Target, a class I SAM-dependent methyltransferase from an unclassified Fibrobacter: MDNAFDVVVIANALHIIPEPSKALAEIRRVLKDDGILIAPNFIFPADGKRNLWQKLLSLVGVRFAHEWTEDEYKSFLKGNGWTITENCVIKVRIDLAYVECRK

Starting antibody Fv: VH: EVQLVQSGAEVKKPGSSVKVSCKASGYTFIVYDMHWVRQAPGQGLEWIGEIFPFLDETKYNQKFKDRATLTVDKSTSTAYMELSSLRSEDTAVYYCARSDFLPFLNEGEVWGQGTLVTVSS VL: DIQMTQSPSSVSASVGDRVTITCKASQSIHMALAWYQQKPGKSPKLLIYKLFNLQSGVPSRFSDSGSGTDFTLTISSLQPEDFATYFCQQFVNYTLTFGGGTKVEIK

Predicted starting complex, target first:
Amino acid sequence: MDNAFDVVVIANALHIIPEPSKALAEIRRVLKDDGILIAPNFIFPADGKRNLWQKLLSLVGVRFAHEWTEDEYKSFLKGNGWTITENCVIKVRIDLAYVECRK
Amino acid sequence: EVQLVQSGAEVKKPGSSVKVSCKASGYTFIVYDMHWVRQAPGQGLEWIGEIFPFLDETKYNQKFKDRATLTVDKSTSTAYMELSSLRSEDTAVYYCARSDFLPFLNEGEVWGQGTLVTVSS
Amino acid sequence: DIQMTQSPSSVSASVGDRVTITCKASQSIHMALAWYQQKPGKSPKLLIYKLFNLQSGVPSRFSDSGSGTDFTLTISSLQPEDFATYFCQQFVNYTLTFGGGTKVEIK
Repeated sequence: MDNAFDVVVIANALHIIPEPSKALAEIRRVLKDDGILIAPNFIFPADGKRNLWQKLLSLVGVRFAHEWTEDEYKSFLKGNGWTITENCVIKVRIDLAYVECRK
Repeated sequence: EVQLVQSGAEVKKPGSSVKVSCKASGYTFIVYDMHWVRQAPGQGLEWIGEIFPFLDETKYNQKFKDRATLTVDKSTSTAYMELSSLRSEDTAVYYCARSDFLPFLNEGEVWGQGTLVTVSS
Repeated sequence: DIQMTQSPSSVSASVGDRVTITCKASQSIHMALAWYQQKPGKSPKLLIYKLFNLQSGVPSRFSDSGSGTDFTLTISSLQPEDFATYFCQQFVNYTLTFGGGTKVEIK
């Protein structure tokens, strides 16, 4: 159903999806023109500590298909045609980029 | 089984310091944040700070930054919270708490049993 | 600092009642909110991270709504084990702040 939703939430999922751009295209299809995409996702540090976070993930047996930094995740969303209207970093064990987008 | 066992109740005089211990077991100590939270009698919860043992990184509530010190002993899997320059309003139950590594793993939070610190003249 | 204002401070209710607790942040915290339950003499228990699923073993009668600055915890049909104090908590920008709590008491 095209243009059916005012708000779509895809939380903590894009990093494990093999083809996340396809998921974003489907979200764009169903979201109203003035609708909001809320897309929180786990992120890695931008500095040389990326290897430390990969080590932490391996110690607990967790794998991501996409290990984005905050900037890489925001660039991925923008590269898929989304306009970021709100964002912040939320501290959980692995930081979470909270992002709100419009078409 | 994940457990956090805290040290016993303490009675302190104003101006002194207290150091509360939190012995962790049943999980990989260094890869989880350890939080410290207190609760004055009949009052709400107040976050003191957190420590990440893997990197020895601490973060503090600004209210406590000058008086609180969070440390760990990795060899014994024990976290410590020290609060200096004690006042009567520091009387509270002090908790350690380990959060989930990743919330979608649904490991749950684990809290210590609490340590009553009483500050009286 | 982000202040969390919780209301009411207490509510008297009967088993089966629908109970609503509100929490207001002094500035937008987006969806970075958690709800905790605490029974007398016990440690707090996490109920909801708003950005995530309910914690394992948390009944479906607990739900939350809202974003930005105004949030609501709802217990759809109060059970005897739900009489407790409830706290909201924000976790934006590496700091944690709790609301003052809401005590749910038997009527």

The site was largely hydrophobic. In the starting model, the heavy chain covered the target's helical Leu52, Leu56, Leu57, Leu59 and Val60 and its loop residues Phe42, Val62 and Ile94, while heavy-chain Asp33 formed a salt bridge with target Arg93. The light chain lay across target strand residues including Cys88, Ile90 and Tyr98.

Nothing was measured in the lab; every structure and outcome was a computed prediction. Each design was made from the parent sequence, meaning the best so far. Numbering is sequential along each chain.

## Design 1: CDR-H2 and CDR-L3

Heavy-chain Phe52→Tyr / light-chain Asn93→Tyr left predicted binding about the same. Tyr52 kept the contacts with target Leu56 and Arg93, reached Trp53 and hydrogen-bonded to Arg93. Light-chain position 93 had no stable contact either way. Packing lost elsewhere may have offset the additions, and the parent sequence stayed.

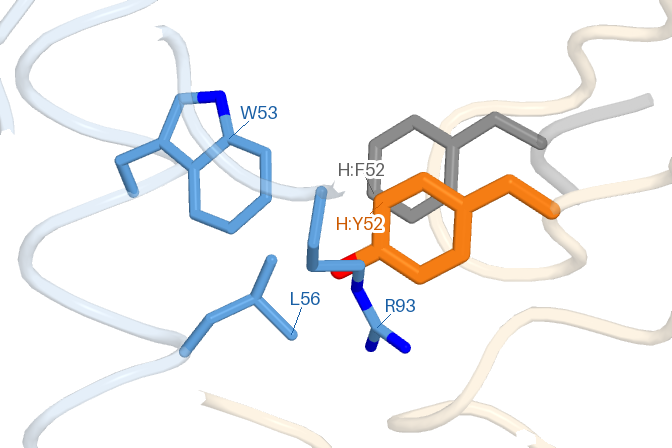
Heavy-chain Phe52→Tyr, with the old side chain gray, the new one orange, and target Trp53, Leu56 and Arg93 blue. Here and below, any dashes link polar atoms that lie close in one sampled model; the text follows the consensus of the predictions, so the two can differ.

## Design 2: two leucines

Light-chain Met31→Leu / Tyr94→Leu brought no clear predicted change and was not kept. Leu31 held target Ile38 but not Tyr98, and Leu94 held target Lys91 without the hydrogen bond to Asp95. Neither lost contact appeared essential.

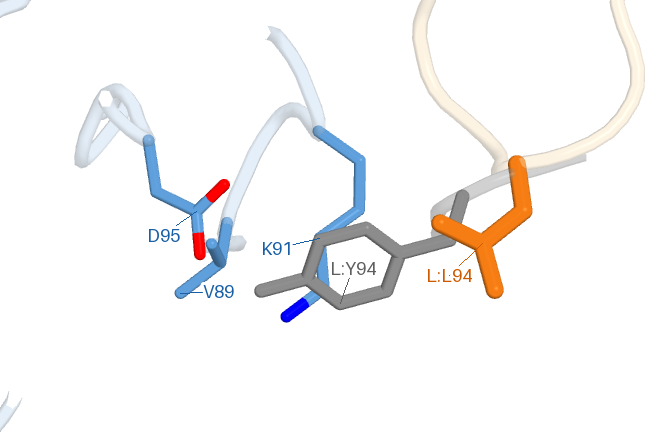
Light-chain Tyr94→Leu beside target Val89, Lys91 and Asp95.

## Design 3: a CDR-L1 ring

Light-chain His30→Tyr was predicted to improve binding and entered the parent sequence. Both rings rested against target Glu86, Cys88 and Tyr98, so the partners alone did not explain the gain. The larger tyrosine may have covered this strand surface better. Light-chain Phe52 also picked up target Phe42.

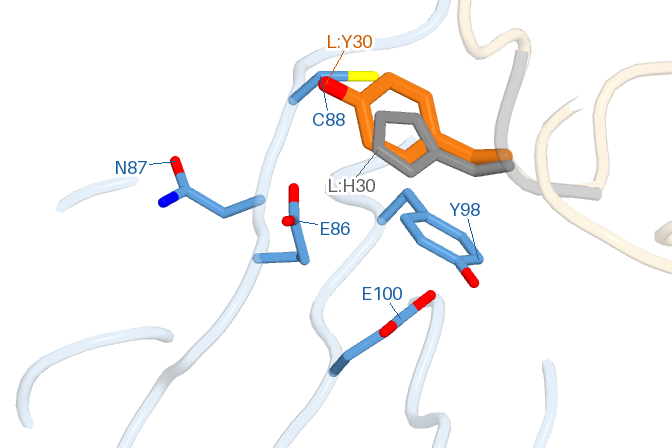
Light-chain His30→Tyr with target Glu86, Cys88 and Tyr98.

## Design 4: aromatics in both chains

Heavy-chain Val31→Tyr / Phe104→Val with light-chain Phe52→Gln gave a predicted loss and was dropped. Tyr31 kept target Leu56 and Leu59 but missed Val60. Val104 lost target Phe42, and Gln52 gave up target Asn12, Phe42 and Leu96. Salt bridges from heavy-chain Glu50 and Glu57 to target Arg93 also disappeared, leaving several possible causes.

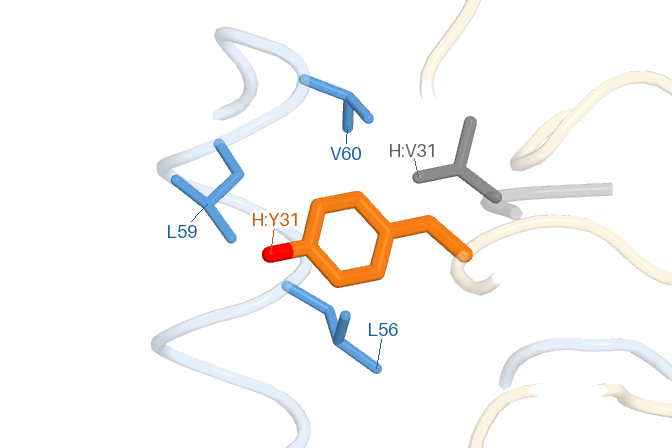
Heavy-chain Val31→Tyr near target Leu56, Leu59 and Val60.

## Design 5: CDR-L3

Light-chain Val92→Leu / Tyr94→Asp was predicted to boost binding, and both substitutions were carried forward. Val92 had only grazed the target strand, whereas Leu92 formed a backbone-to-backbone hydrogen bond with target Lys91. Asp94 replaced a tyrosine that by then lacked stable contact, and it brushed the same lysine. Better loop placement or charge attraction could have contributed.

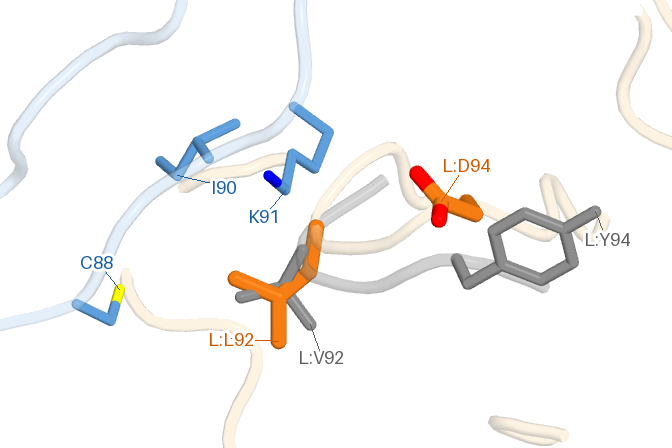
Light-chain Val92→Leu / Tyr94→Asp alongside target Cys88, Ile90 and Lys91.

## Design 6: branching and charge in CDR-H3

Heavy-chain Leu102→Ile / Phe104→Asp made little predicted difference and was set aside. Isoleucine preserved leucine's contacts with target Phe42, Val62, Phe64 and Ile94. Position 104 traded target Phe42 for Asn12, suggesting that its ring was dispensable.

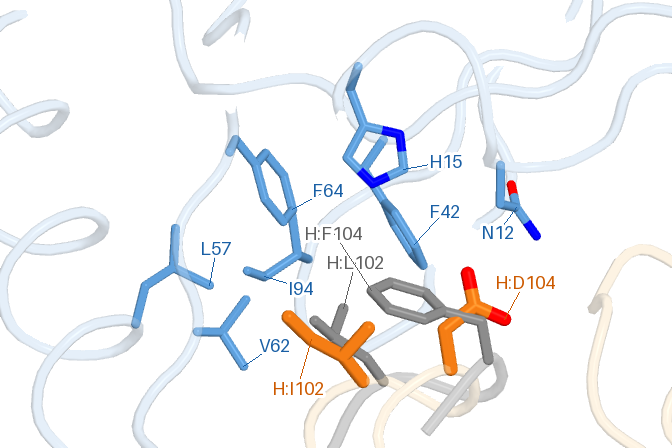
Heavy-chain Leu102→Ile / Phe104→Asp among target Asn12, Phe42, Val62, Phe64 and Ile94.

## Design 7: two heavy-chain phenylalanines

With heavy-chain Phe52→Trp / Phe104→Met, predicted binding held level and the parent sequence stood. Trp52 added target Trp53 and Met104 added target Ile16. However, heavy-chain Val31 and Leu55 lost contacts with the target's helical leucines, perhaps cancelling any benefit.

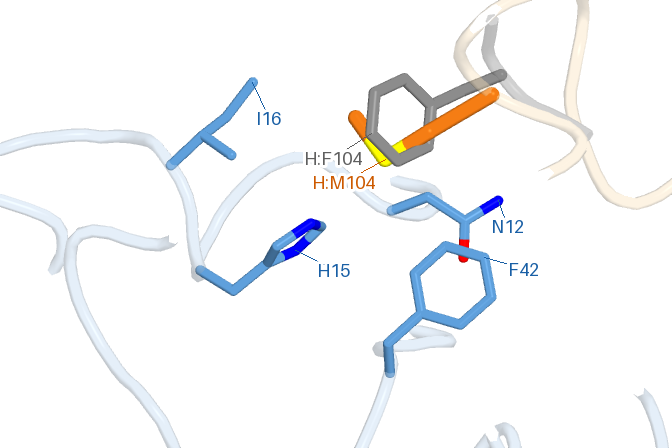
Heavy-chain Phe104→Met with target Asn12, His15, Ile16 and Phe42.

## Design 8: hydrophobic exchanges

Heavy-chain Leu102→Phe with light-chain Leu51→Ile / Leu92→Phe was predicted to be roughly neutral and was not retained. Phe102 added target Leu57. Both light-chain replacements gained packing but lost backbone hydrogen bonds, to target Asn12 and Lys91 respectively. More hydrophobic contact did not by itself make a better design.

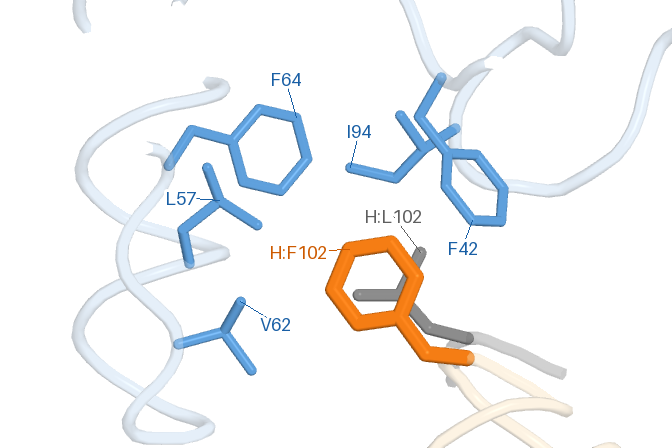
Heavy-chain Leu102→Phe among target Phe42, Leu57, Val62, Phe64 and Ile94.

## Design 9: CDR-H2 and the light-chain framework

Heavy-chain Glu50→Phe / Phe54→Met with light-chain Tyr49→Glu produced a large predicted loss and was discarded. Phe50 lay against target Arg93 but could not replace glutamate's salt bridge. Met54 kept target Leu56 and lost Leu52, while Glu49 lost a faint contact with target Val92. Poorer charge pairing and helix coverage were both plausible causes.

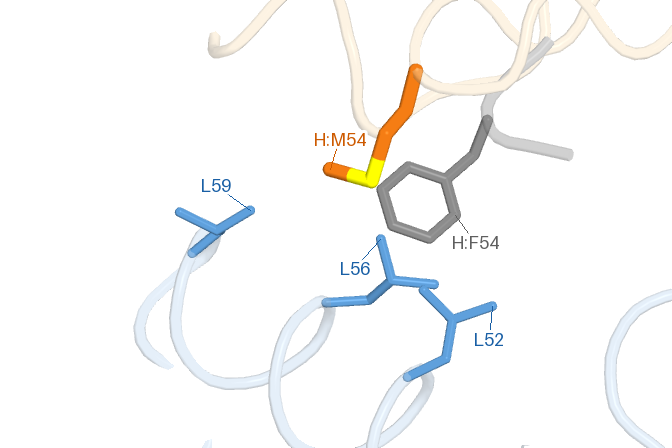
Heavy-chain Phe54→Met beside target Leu52, Leu56 and Leu59.

## Design 10: more polar side chains

Heavy-chain Leu102→Tyr with light-chain Met31→His / Phe52→Arg was predicted to impair binding, so the parent sequence remained. Tyr102 kept only target Ile94. Since phenylalanine had fitted there, the hydroxyl may have suited the nonpolar patch poorly. His31 preserved methionine's contacts, but Arg52 lost target Leu96 and scarcely reached Asn12, another possible cost.

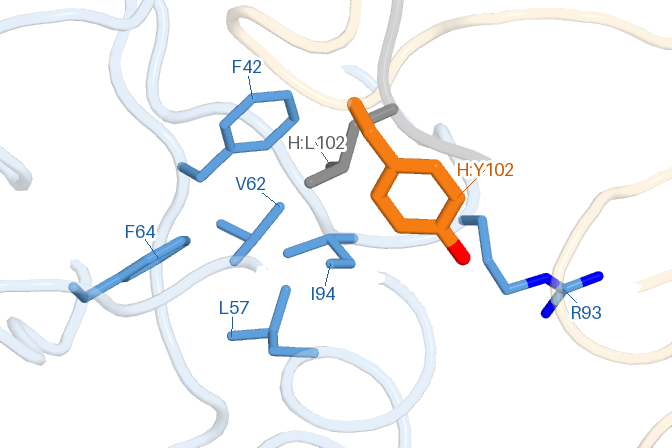
Heavy-chain Leu102→Tyr with target Phe42, Val62, Phe64 and Ile94.

## Design 11: CDR-H3 and CDR-L1

Heavy-chain Phe101→Val / light-chain Tyr30→Asp was predicted to diminish binding sharply and was dropped. Phe101 had spanned target Leu56, Leu57, Val60, Arg93 and Ile94; valine only skimmed the last three. Asp30 lost target Cys88 and put a negative charge near target Glu86. Lost packing and repulsion probably combined.

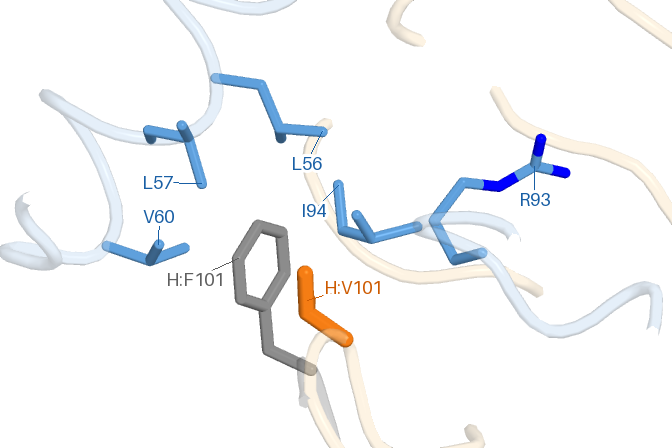
Heavy-chain Phe101→Val amid target Leu56, Leu57, Val60, Arg93 and Ile94.

## Design 12: two amides and an acid

For heavy-chain Leu55→Gln with light-chain Leu51→Glu / Phe91→Asn, the predicted loss was large, and none was kept. In the parent sequence, Leu55 had met target Leu52, Leu51 target Tyr98, and Phe91 target Ile90 and Val92. Polar groups presumably suited these surfaces badly, but the new complex was modelled too uncertainly to assign contacts.

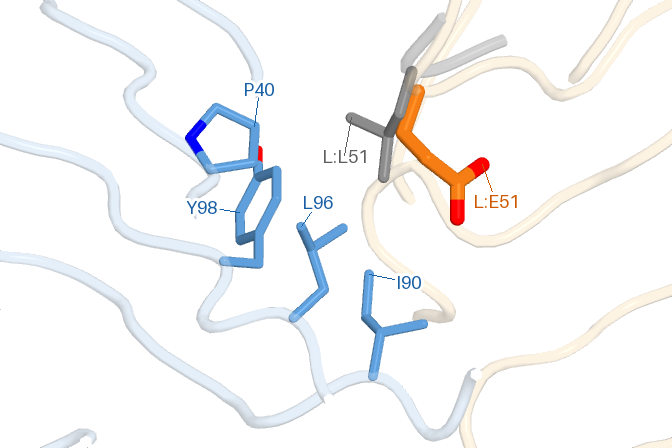
Light-chain Leu51→Glu with target Pro40, Ile90, Leu96 and Tyr98.

## Design 13: exchanging acids and rings

Heavy-chain Glu57→Phe / light-chain Phe91→Asp was predicted to impair binding severely and was rejected. The first removed a salt bridge to target Arg93, and the second uncovered target Ile90 and Val92. Neither replacement found a lasting partner, and CDR-H3 packing thinned too. The costs could not be separated.

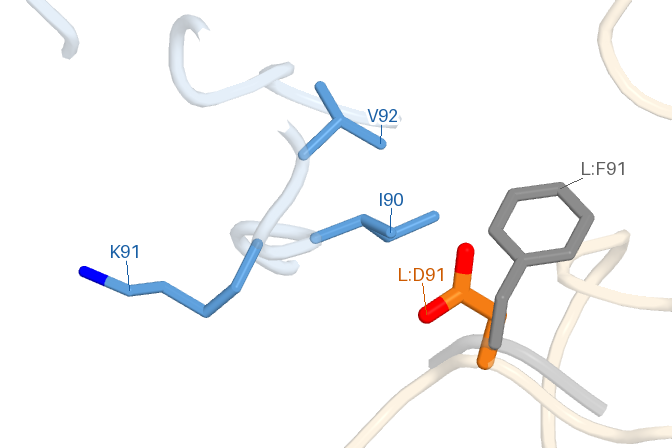
Light-chain Phe91→Asp beside target Ile90, Lys91 and Val92.

## Design 14: CDR-H1 and CDR-H3

Heavy-chain Val31→Tyr / Phe101→Pro / Leu102→Ile gave a predicted gain and became the parent sequence. Pro101 left target Leu57 and Val60 but reached Trp53, and its backbone hydrogen-bonded to that of target Ile94. Ile102 took up target Leu57 while releasing Val62 and Phe64, and Tyr31 kept valine's partners. Heavy-chain Glu57 gained a salt bridge to target Lys49.

Proline may have set a favorable loop shape that valine in design 11 could not. Tyr31 and Ile102 had appeared earlier in designs that did not advance, but none of the three was tested alone.

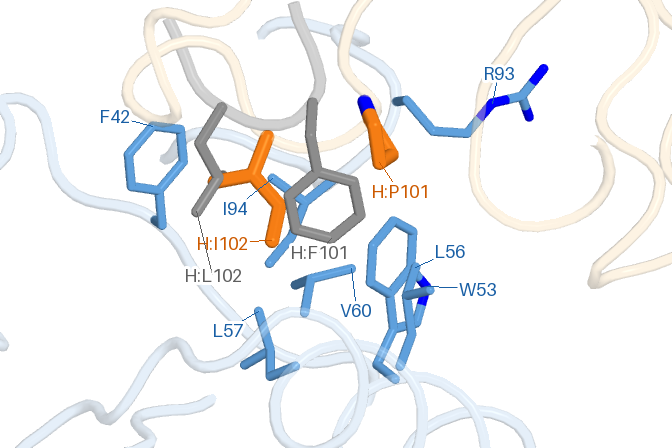
Heavy-chain Phe101→Pro / Leu102→Ile with target Phe42, Trp53, Leu56, Leu57 and Ile94.

## Design 15: CDR-H3 and CDR-L3

Heavy-chain Phe104→Asp / light-chain Asn93→Thr was predicted to boost binding and was carried forward. Asp104 kept target Phe42 but lost Val62 and Phe64, and Thr93 lost a glancing contact with target Lys91, neither of which explained the gain. Neighbors may have settled better: heavy-chain Leu105 regained target Val62, and light-chain Leu92 met target Ile90. Asp104 had been part of neutral design 6, so its surroundings or Thr93 may have made the difference.

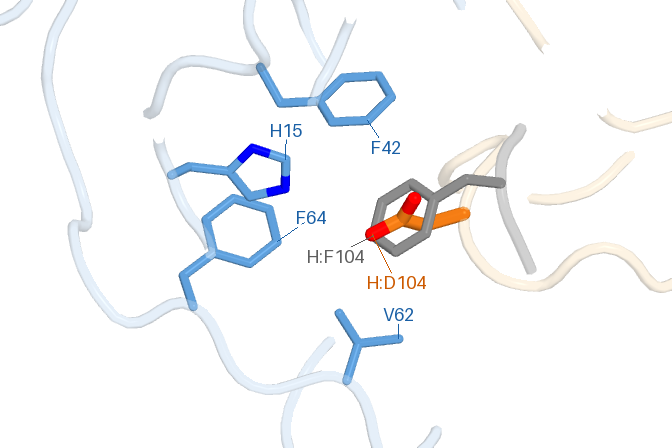
Heavy-chain Phe104→Asp near target His15, Phe42, Val62 and Phe64.

## Design 16: larger light-chain residues

Light-chain Ala32→Val / Phe91→Trp was predicted to diminish binding and was not adopted. Val32 pressed more fully against target Ile90, and Trp91 added target Leu96. Yet light-chain Leu51 lost its backbone hydrogen bond to target Asn12, and light-chain Phe52 lost target Val92 and Leu96. The added bulk may have displaced CDR-L2.

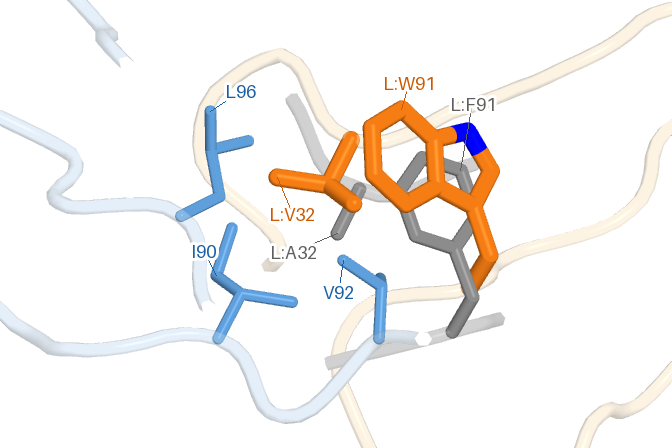
Light-chain Ala32→Val / Phe91→Trp with target Ile90, Val92 and Leu96.

## What the predictions favored

Design 15 was the best overall, with a confidently modelled interface and a large predicted gain over the start. It carried heavy-chain Val31→Tyr / Phe101→Pro / Leu102→Ile / Phe104→Asp and light-chain His30→Tyr / Val92→Leu / Asn93→Thr / Tyr94→Asp.

Final sequence: VH: EVQLVQSGAEVKKPGSSVKVSCKASGYTFIYYDMHWVRQAPGQGLEWIGEIFPFLDETKYNQKFKDRATLTVDKSTSTAYMELSSLRSEDTAVYYCARSDPIPDLNEGEVWGQGTLVTVSS VL: DIQMTQSPSSVSASVGDRVTITCKASQSIYMALAWYQQKPGKSPKLLIYKLFNLQSGVPSRFSDSGSGTDFTLTISSLQPEDFATYFCQQFLTDTLTFGGGTKVEIK

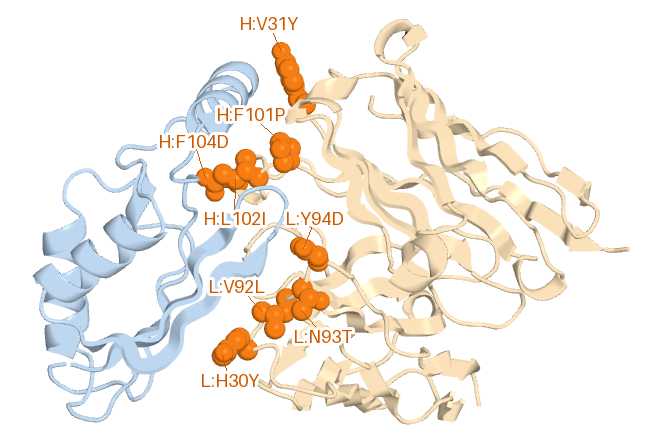
The whole final complex, with the target pale blue, the binder pale orange and side chains that differ from the start as orange spheres.

On the heavy chain, the predictions favored aromatic or aliphatic residues at 31, 52, 54 and 55 over the target's helical patch, with acids kept at 33, 50 and 57 near target Arg93 and Lys49. In CDR-H3, the favored combination placed Pro101 against the backbone of target Ile94 and a nonpolar residue at 102 against target Phe42 and Ile94. Position 104 needed no ring.

On the light chain, they favored Tyr30, the only substitution shown to help alone, and hydrophobic residues at 51, 52, 91 and 92 over target Ile90, Val92, Leu96 and Tyr98. Although the evidence came from combined substitutions, the predictions argued against an acid beside target Glu86, polar replacements at light-chain 51, 52 or 91, phenylalanine in place of the heavy-chain glutamates at 50 or 57, and enlarging light-chain 32 and 91 together.